Minibinder design against a Kordia S1 domain

This site posed a problem of mixed chemistry: a binder had to cover exposed aromatic and aliphatic side chains while accommodating the acidic and basic groups around them. The target was an S1 RNA-binding domain-containing protein from Kordia, and the binder a helical chain of 85 residues.

Target sequence: MIRNINSWNTLKKELHIGEIISGKVFKIEPHGIYIDINKKFYGIVLAPYISKNRITVENYPKIGEIVTGLIIHFSEEIDQKNIEFNYVVVSMKDYISKSESSI

Starting binder: MDIFEIIVELLASSPDLRGLQKAYVLFFRFYHKVSKEEIEEIIEKVENYKSKVEKIIKKDGKVSEQQIDELEIVEYFLEELYNFL

Modelled complex:
């Protein structure tokens, strides 16, 4: 299935803000890690959302590692020609905090 | 539309976590289309964004989770922007 506005709208109906999701790291950049969430669109964990502590790229999760986080945002590209660049913003930091507060 | 102008527009309004996040990712996706002079202007806009957030925090007397995220993104963004100069 190709990535277009219909598949994007379907993804937004299937996924929700605050939902727990897992993904496999396939690209690492200074600004964050890109994860395959087994959907038509990928997720990004931005650097500040990887850990509550400052972290350098050498210590990011590695290619092939499975990470778990909370969905915090659906990011839509302004340029409609590039709908395939839409992505799901995922927070590992917020997931860890939520898990640790289970008292 | 010009990537530089999009980034500046996203940073120019009242602090908005979604706009900051998008500007951050757009810069790293398209930095090769942005001149060093334009990077210097983005730095100025990000520093102004930081100042706006800090003024709100001072006025409110407390920091929200959104504002913590904004200040952390700003620090990552500035560090990398200076690396491209």
């Amino acid at each position: 299935m190709i990535r277009n506005i219909n598949s994007w709208n379907t993804l937004k109906k299937e996924l929700h803000i605050g939902e727990i999701i897992s993904g496999k790291v396939f690209k690492i950049e200074p600004h964050g890690i890109y994860i395959d969430i087994n959907k038509k669109f990928y997720g990004i964990v931005l650097a500040p959302y990887i850990s509550k502590n400052r972290i350098t790229v050498e210590n990011y999760p590695k290619i092939g590692e499975i990470v778990t986080g909370l969905i915090i945002h659906f990011s839509e590209e302004i340029d409609q020609k590039n709908i395939e660049f839409n992505y799901v913003v995922v927070s590992m930091k917020d997931y860890i905090s939520k898990s640790e507060s289970s008292i | 539309m010009d990537i530089f102008e999009i980034i500046v527009e996203l940073l120019a309004s009242s602090p908005d976590l979604r706009g900051l996040q998008k500007a951050y990712v757009l810069f790293f996706r398209f930095y090769h289309k942005v001149s060093k002079e334009e990077i210097e202007e983005i730095i100025e806009k990000v520093e102004n964004y930081k100042s706006k957030v800090e003024k709100i925090i001072k006025k409110d007397g407390k920091v929200s989770e959104q504002q913590i995220d904004e200040l952390e993104i700003v620090e990552y963004f500035l560090e990398e922007l200076y690396n491209f100069l």

All structures and outcomes here were computed predictions, not measurements. Each round applied several swaps together to the incumbent, the best design up to that point.

Round 1. Leucine in place of Arg18, with tryptophan in place of both Ile73 and Glu79, had a strongly unfavorable predicted effect on binding. These binder residues had provided a hydrogen bond to target His73, packing on target Pro48 and a salt bridge to target Arg54. No reliable pose emerged, so the cause stayed unclear.

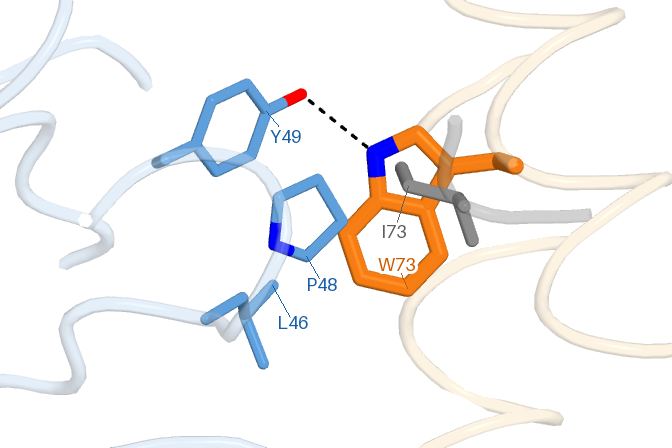
Tryptophan (orange) in place of Ile73 (gray), with target Leu46, Pro48 and Tyr49 (blue). In every panel, a dashed line is a polar contact in that particular model; the text counts only contacts that most of the models share.

Round 2. With phenylalanine in place of both Tyr24 and Tyr76, the binder was predicted to bind less readily. Both rings kept their packing, but position 76, in helix 4, lost its hydrogen bond to the target's Ile55 backbone. Either missing hydroxyl could have mattered.

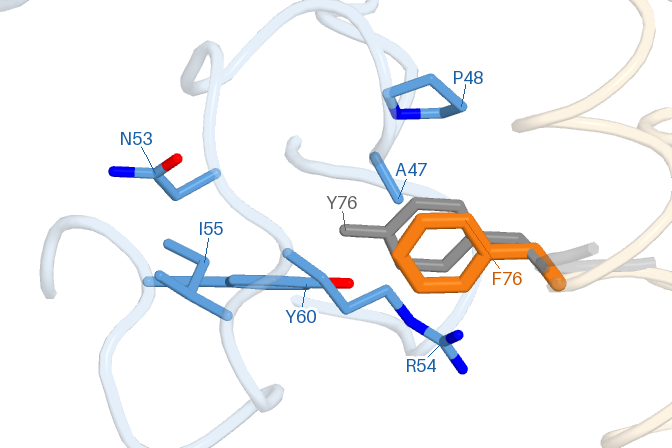
Phenylalanine in place of Tyr76, with target Pro48, Arg54 and Ile55.

Round 3. The variant with glutamine in place of Tyr24, tryptophan in place of Tyr76 and threonine in place of Glu79 behaved in the model as a badly compromised binder. It could not be placed confidently. The swaps removed a ring from target His31 and Leu46, and changed both partners of target Arg54.

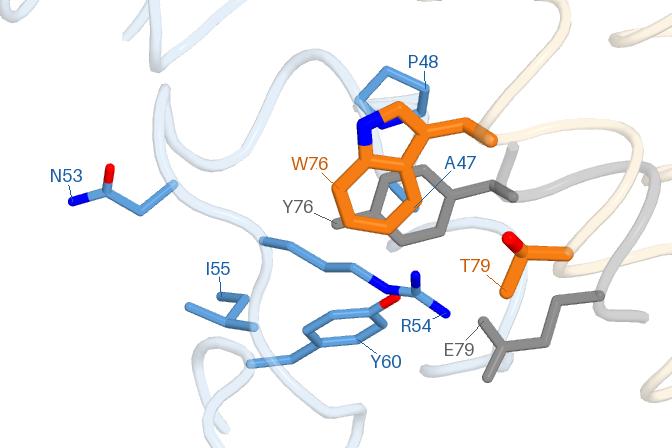
Tryptophan in place of Tyr76 and threonine in place of Glu79, with target Pro48 and Arg54.

Round 4. Phenylalanine in place of Gln21, tyrosine in place of Leu26 and isoleucine in place of Glu79 were a large predicted setback. The new helix 2 rings added contacts, Phe21 with target Tyr49 and His73, and Tyr26 with target Glu77. Ile79 only grazed target Arg54, however, and the lost salt bridge may have outweighed that packing.

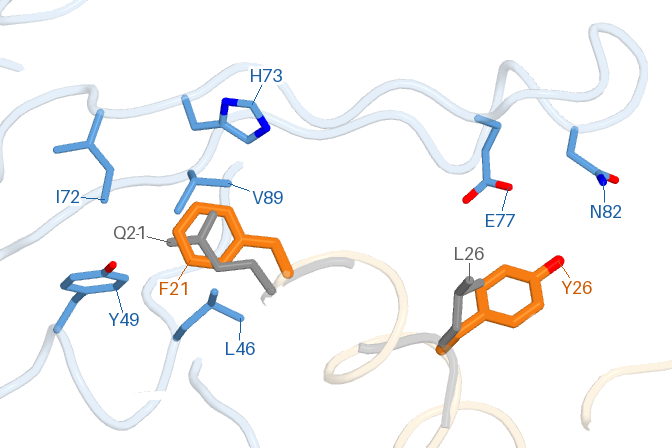
Phenylalanine in place of Gln21 and tyrosine in place of Leu26, with target Leu46, Tyr49 and Glu77.

Round 5. With phenylalanine in place of Leu26, leucine in place of Glu65 and aspartate in place of Glu72, binding was expected to increase. The shorter Asp72 kept the salt bridge to target Lys93 and added packing on target Pro48, possibly a closer fit. Phe26 just brushed target Glu77, Leu65 made no lasting contact, and binder Arg18 lost a hydrogen bond to target His73. This became the incumbent.

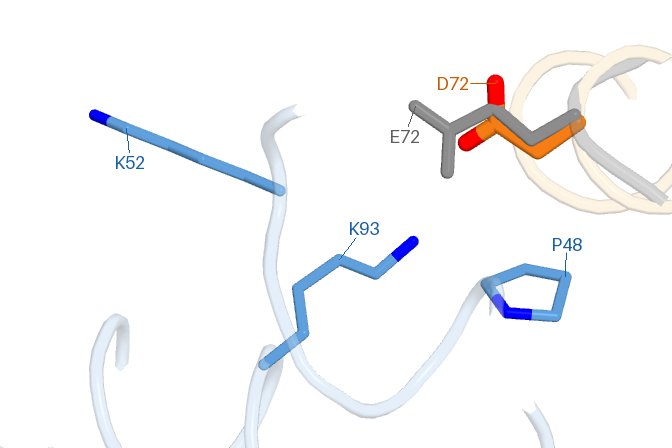
Aspartate in place of Glu72, with target Pro48 and Lys93.

Round 6. For arginine in place of Ile6, glutamine in place of Arg18 and valine in place of Ile73, modelled binding improved. Ile6, in helix 1, had hardly reached the target, whereas Arg6 paired with target Glu77 as binder Arg29 gave up that salt bridge. Binder Met1 settled against target Asn82 and Phe85, and binder Gln21 gained a hydrogen bond to target Tyr49. Gln18 and Val73 retained their predecessors' packing. All three swaps were carried forward.

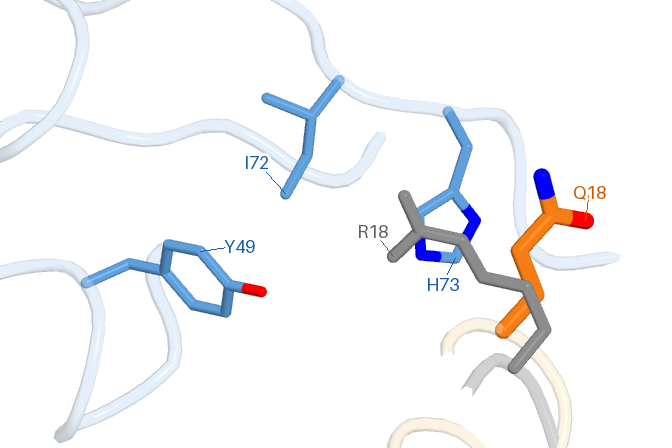
Glutamine in place of Arg18, with target Ile72 and His73.

Round 7. Threonine in place of Gln21, tryptophan in place of Val25 and leucine in place of Tyr76 were predicted to be highly unfavorable. No dependable pose resulted. Val25 had nestled against target His31 and Tyr87, where tryptophan may have been too bulky, while the other swaps shortened side chains that both packed and hydrogen-bonded.

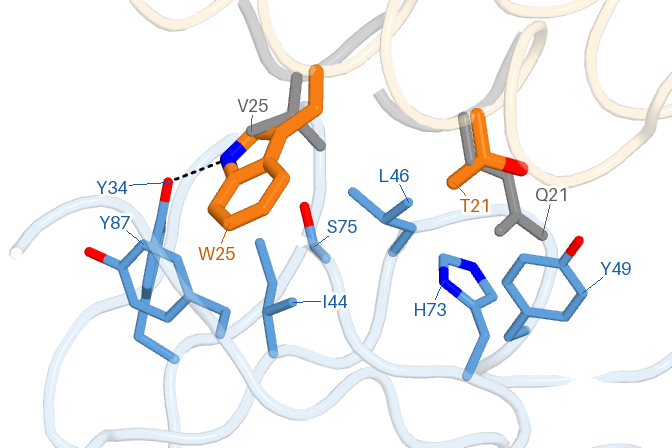
Tryptophan in place of Val25 and threonine in place of Gln21, with target Leu46, Tyr49 and Tyr87.

Round 8. Given methionine in place of Gln21 and phenylalanine in place of Tyr76, the binder was predicted to bind about as before. Met21 lay against target Leu46, Tyr49 and His73, and Phe76 kept the tyrosine's packing. Both gave up hydrogen bonds, suggesting that nonpolar contact could compensate here. The incumbent stayed.

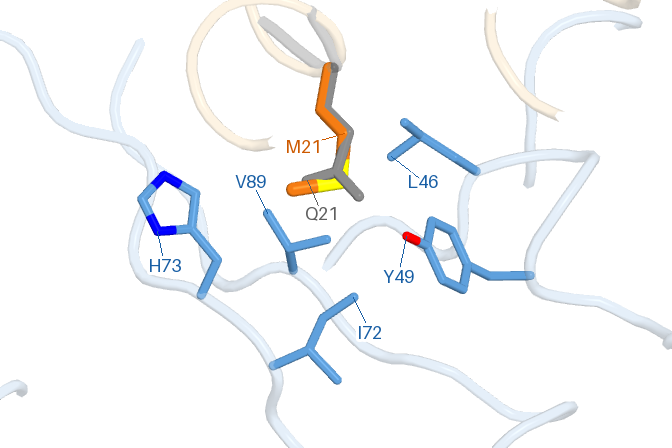
Methionine in place of Gln21, with target Leu46, Tyr49 and His73.

Round 9. The variant with leucine in place of both Glu75 and Tyr76 was modelled as a much poorer binder. Its pose was uncertain. Glu75 had only skimmed target Arg54, so the likelier cost was losing the ring that covered target Ala47, Pro48 and Arg54.

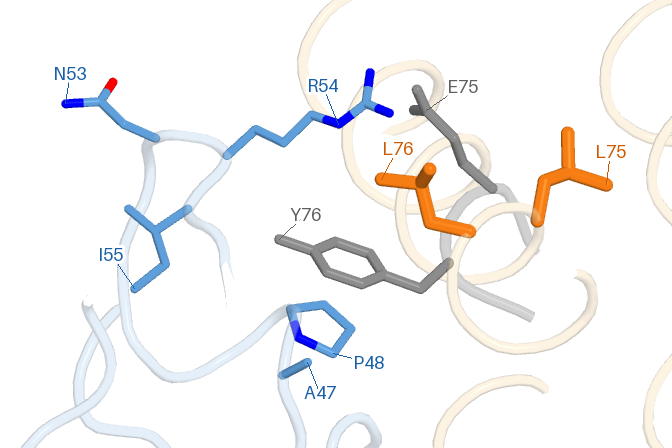
Leucine in place of Tyr76 and Glu75, with target Pro48 and Arg54.

Round 10. Isoleucine in place of Arg6, glutamate in place of Ile56 and phenylalanine in place of Tyr76 were a major setback for predicted binding. Target Glu77 lost its salt bridges to binder Arg6 and Lys22, and binder Met1 left target Asn82 and Phe85. Phe76 had been tolerated in round 8, which pointed toward position 6, although Glu56, away from the interface, might have disturbed the binder's fold.

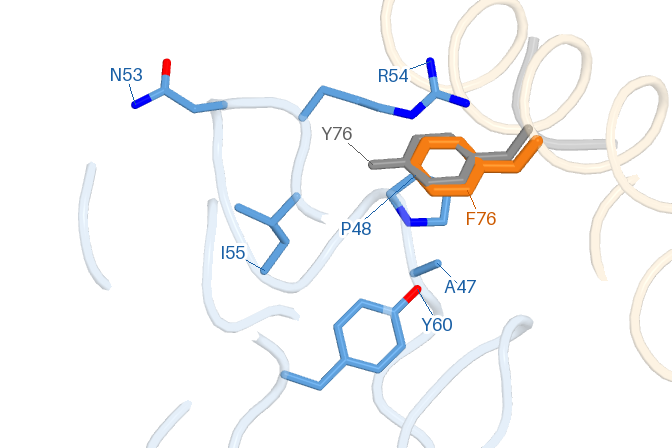
Phenylalanine in place of Tyr76, with target Ala47, Pro48 and Ile55.

Round 11. With phenylalanine in place of Leu17, isoleucine in place of Val25 and leucine in place of Tyr76, binding was expected to fall sharply. As with the earlier Leu76 variants, no credible complex formed. Leucine probably could not match the ring's flat contact with target Pro48 and Arg54.

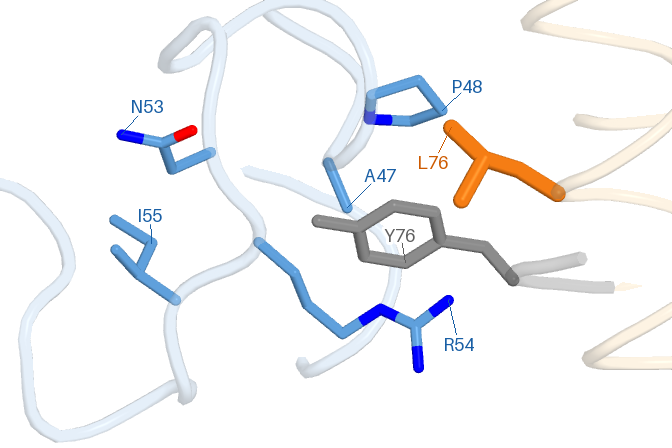
Leucine in place of Tyr76, with target Ala47, Pro48 and Arg54.

Round 12. For phenylalanine in place of Leu17, leucine in place of Arg29 and aspartate in place of Glu75, computed binding deteriorated greatly. Phe17 remained marginal and Asp75 lost touch with the target. Leu29 could not reproduce arginine's hydrogen bond to target Tyr42. Binder Asp69 and Tyr76 also lost hydrogen bonds, suggesting a wider loosening.

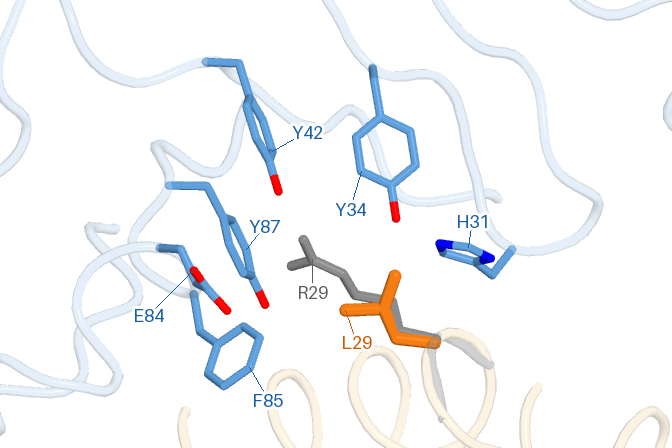
Leucine in place of Arg29, with target Tyr34 and Tyr42.

Round 13. Methionine in place of Phe28 and asparagine in place of Asp72 had a favorable predicted effect. Met28 packed on target His31 as the ring had. Neutral Asn72 gave up the salt bridge to target Lys93, while binder Tyr24 left target Leu46 and binder Tyr76 lost its hydrogen bond. The contacts did not explain the gain. This became the incumbent.

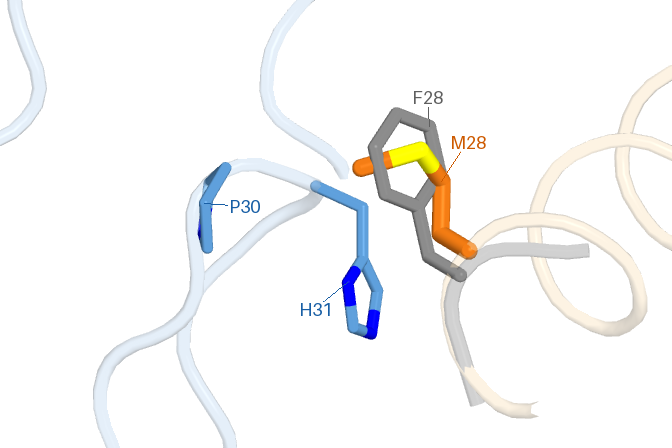
Methionine in place of Phe28, with target Pro30 and His31.

Round 14. With leucine in place of Arg6, alanine in place of Gln21 and valine in place of Phe30, the binder was predicted to bind far less readily. Leu6 traded the salt bridge for packing on target Ile78, Ala21 fell short of target Tyr49, and Val30 lost target Phe85. The pose shifted and binder Met1 lost its packing.

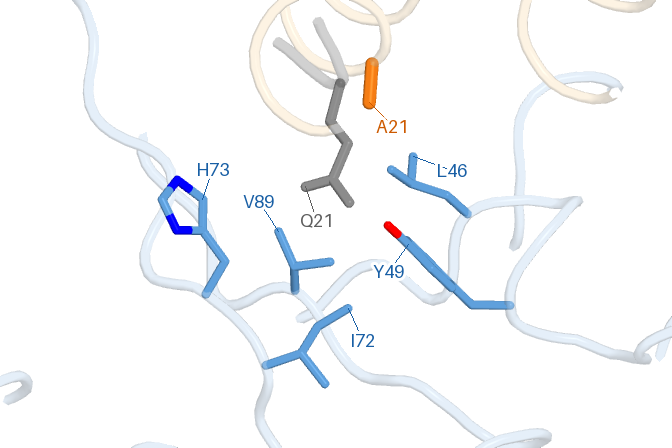
Alanine in place of Gln21, with target Leu46 and Tyr49.

Round 15. The variant with isoleucine in place of Phe26, lysine in place of Arg29 and isoleucine in place of Val73 was modelled as a weaker binder. Lys29 hydrogen-bonded to target Tyr42, and Ile73 still met target Pro48. The likely cost was Phe26, whose ring by then rested on target Glu77 and Phe85, contacts that isoleucine did not keep.

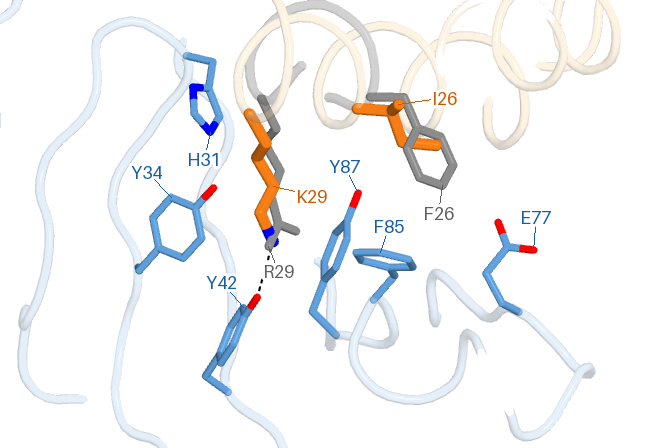
Lysine in place of Arg29 and isoleucine in place of Phe26, with target Tyr42, Glu77 and Phe85.

Round 16. Histidine in place of Arg6, asparagine in place of Gln18 and leucine in place of Tyr24 were a severe predicted setback. Histidine, shorter and mostly uncharged, did not pair with target Glu77, and binder Met1 again came away. Asn18 only brushed target His73, and Leu24 met target Pro48 instead of His31.

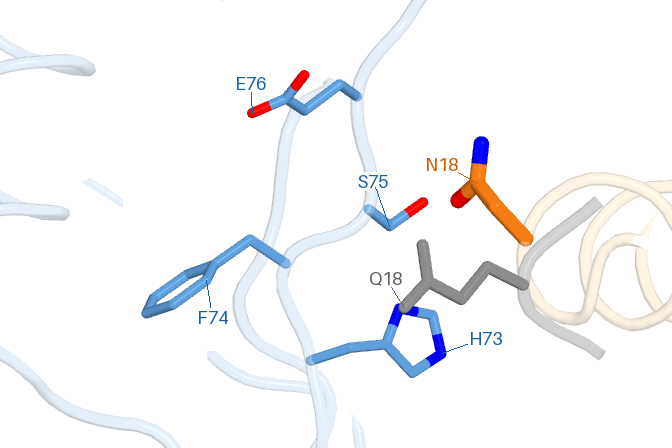
Asparagine in place of Gln18, with target His73, Phe74, Ser75 and Glu76.

Round 17. With isoleucine in place of Arg29 and leucine in place of Glu75, binding was expected to drop steeply. The binder took a different pose, with neither new residue in steady contact. Both original contacts had been faint and explained little, though the charges may have helped orient the binder.

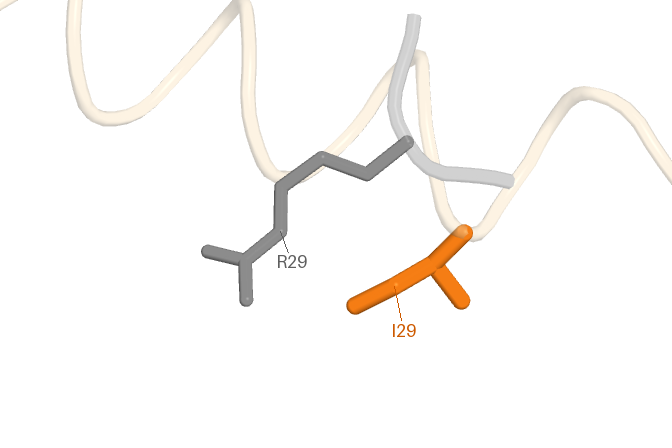
Isoleucine in place of Arg29, with the old binder laid onto the new pose and no target residue close enough to draw.

The best design came from round 13 and combined the swaps of rounds 5, 6 and 13. It was predicted to bind far better than the start, with a confidently modelled interface.

Final binder: MDIFERIVELLASSPDLQGLQKAYVFFMRFYHKVSKEEIEEIIEKVENYKSKVEKIIKKDGKVSLQQIDELNVVEYFLEELYNFL

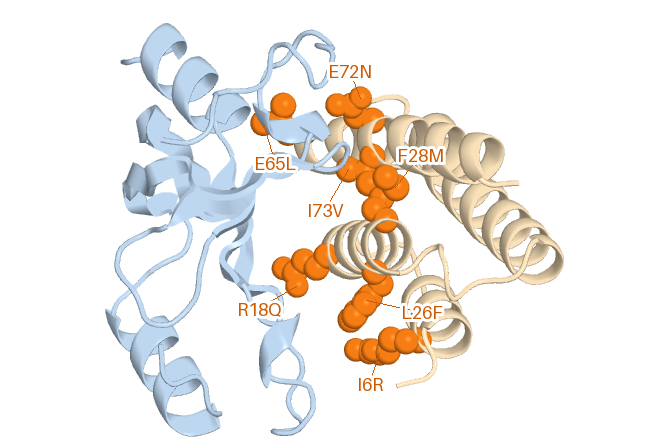
The final complex, with the target pale blue, the binder pale orange and side chains differing from the start as orange spheres.

No swap was tested alone, so these preferences were inferred from combinations. The predictions favored arginine at binder position 6, joining Lys22 against target Glu77, with binder Met1, Phe26 and Phe30 covering target Phe85. Along helix 2, they favored glutamine or methionine at 21 to reach target Leu46 and Tyr49, and Tyr24, compact Val25 and Met28 around target His31. Along helix 4, they favored tyrosine or perhaps phenylalanine at 76, beside Val73 on target Pro48, and glutamate at 79 for target Arg54. Binder Asp69, never varied, engaged target Tyr49 and Lys93, while position 72 needed no charge.

The predictions argued against replacing binder Arg6, Arg29, Glu75 or Glu79, shortening position 21, putting leucine at 76, or adding tryptophan at the interface. Extra hydrophobic bulk generally did not make up for a lost charge pair.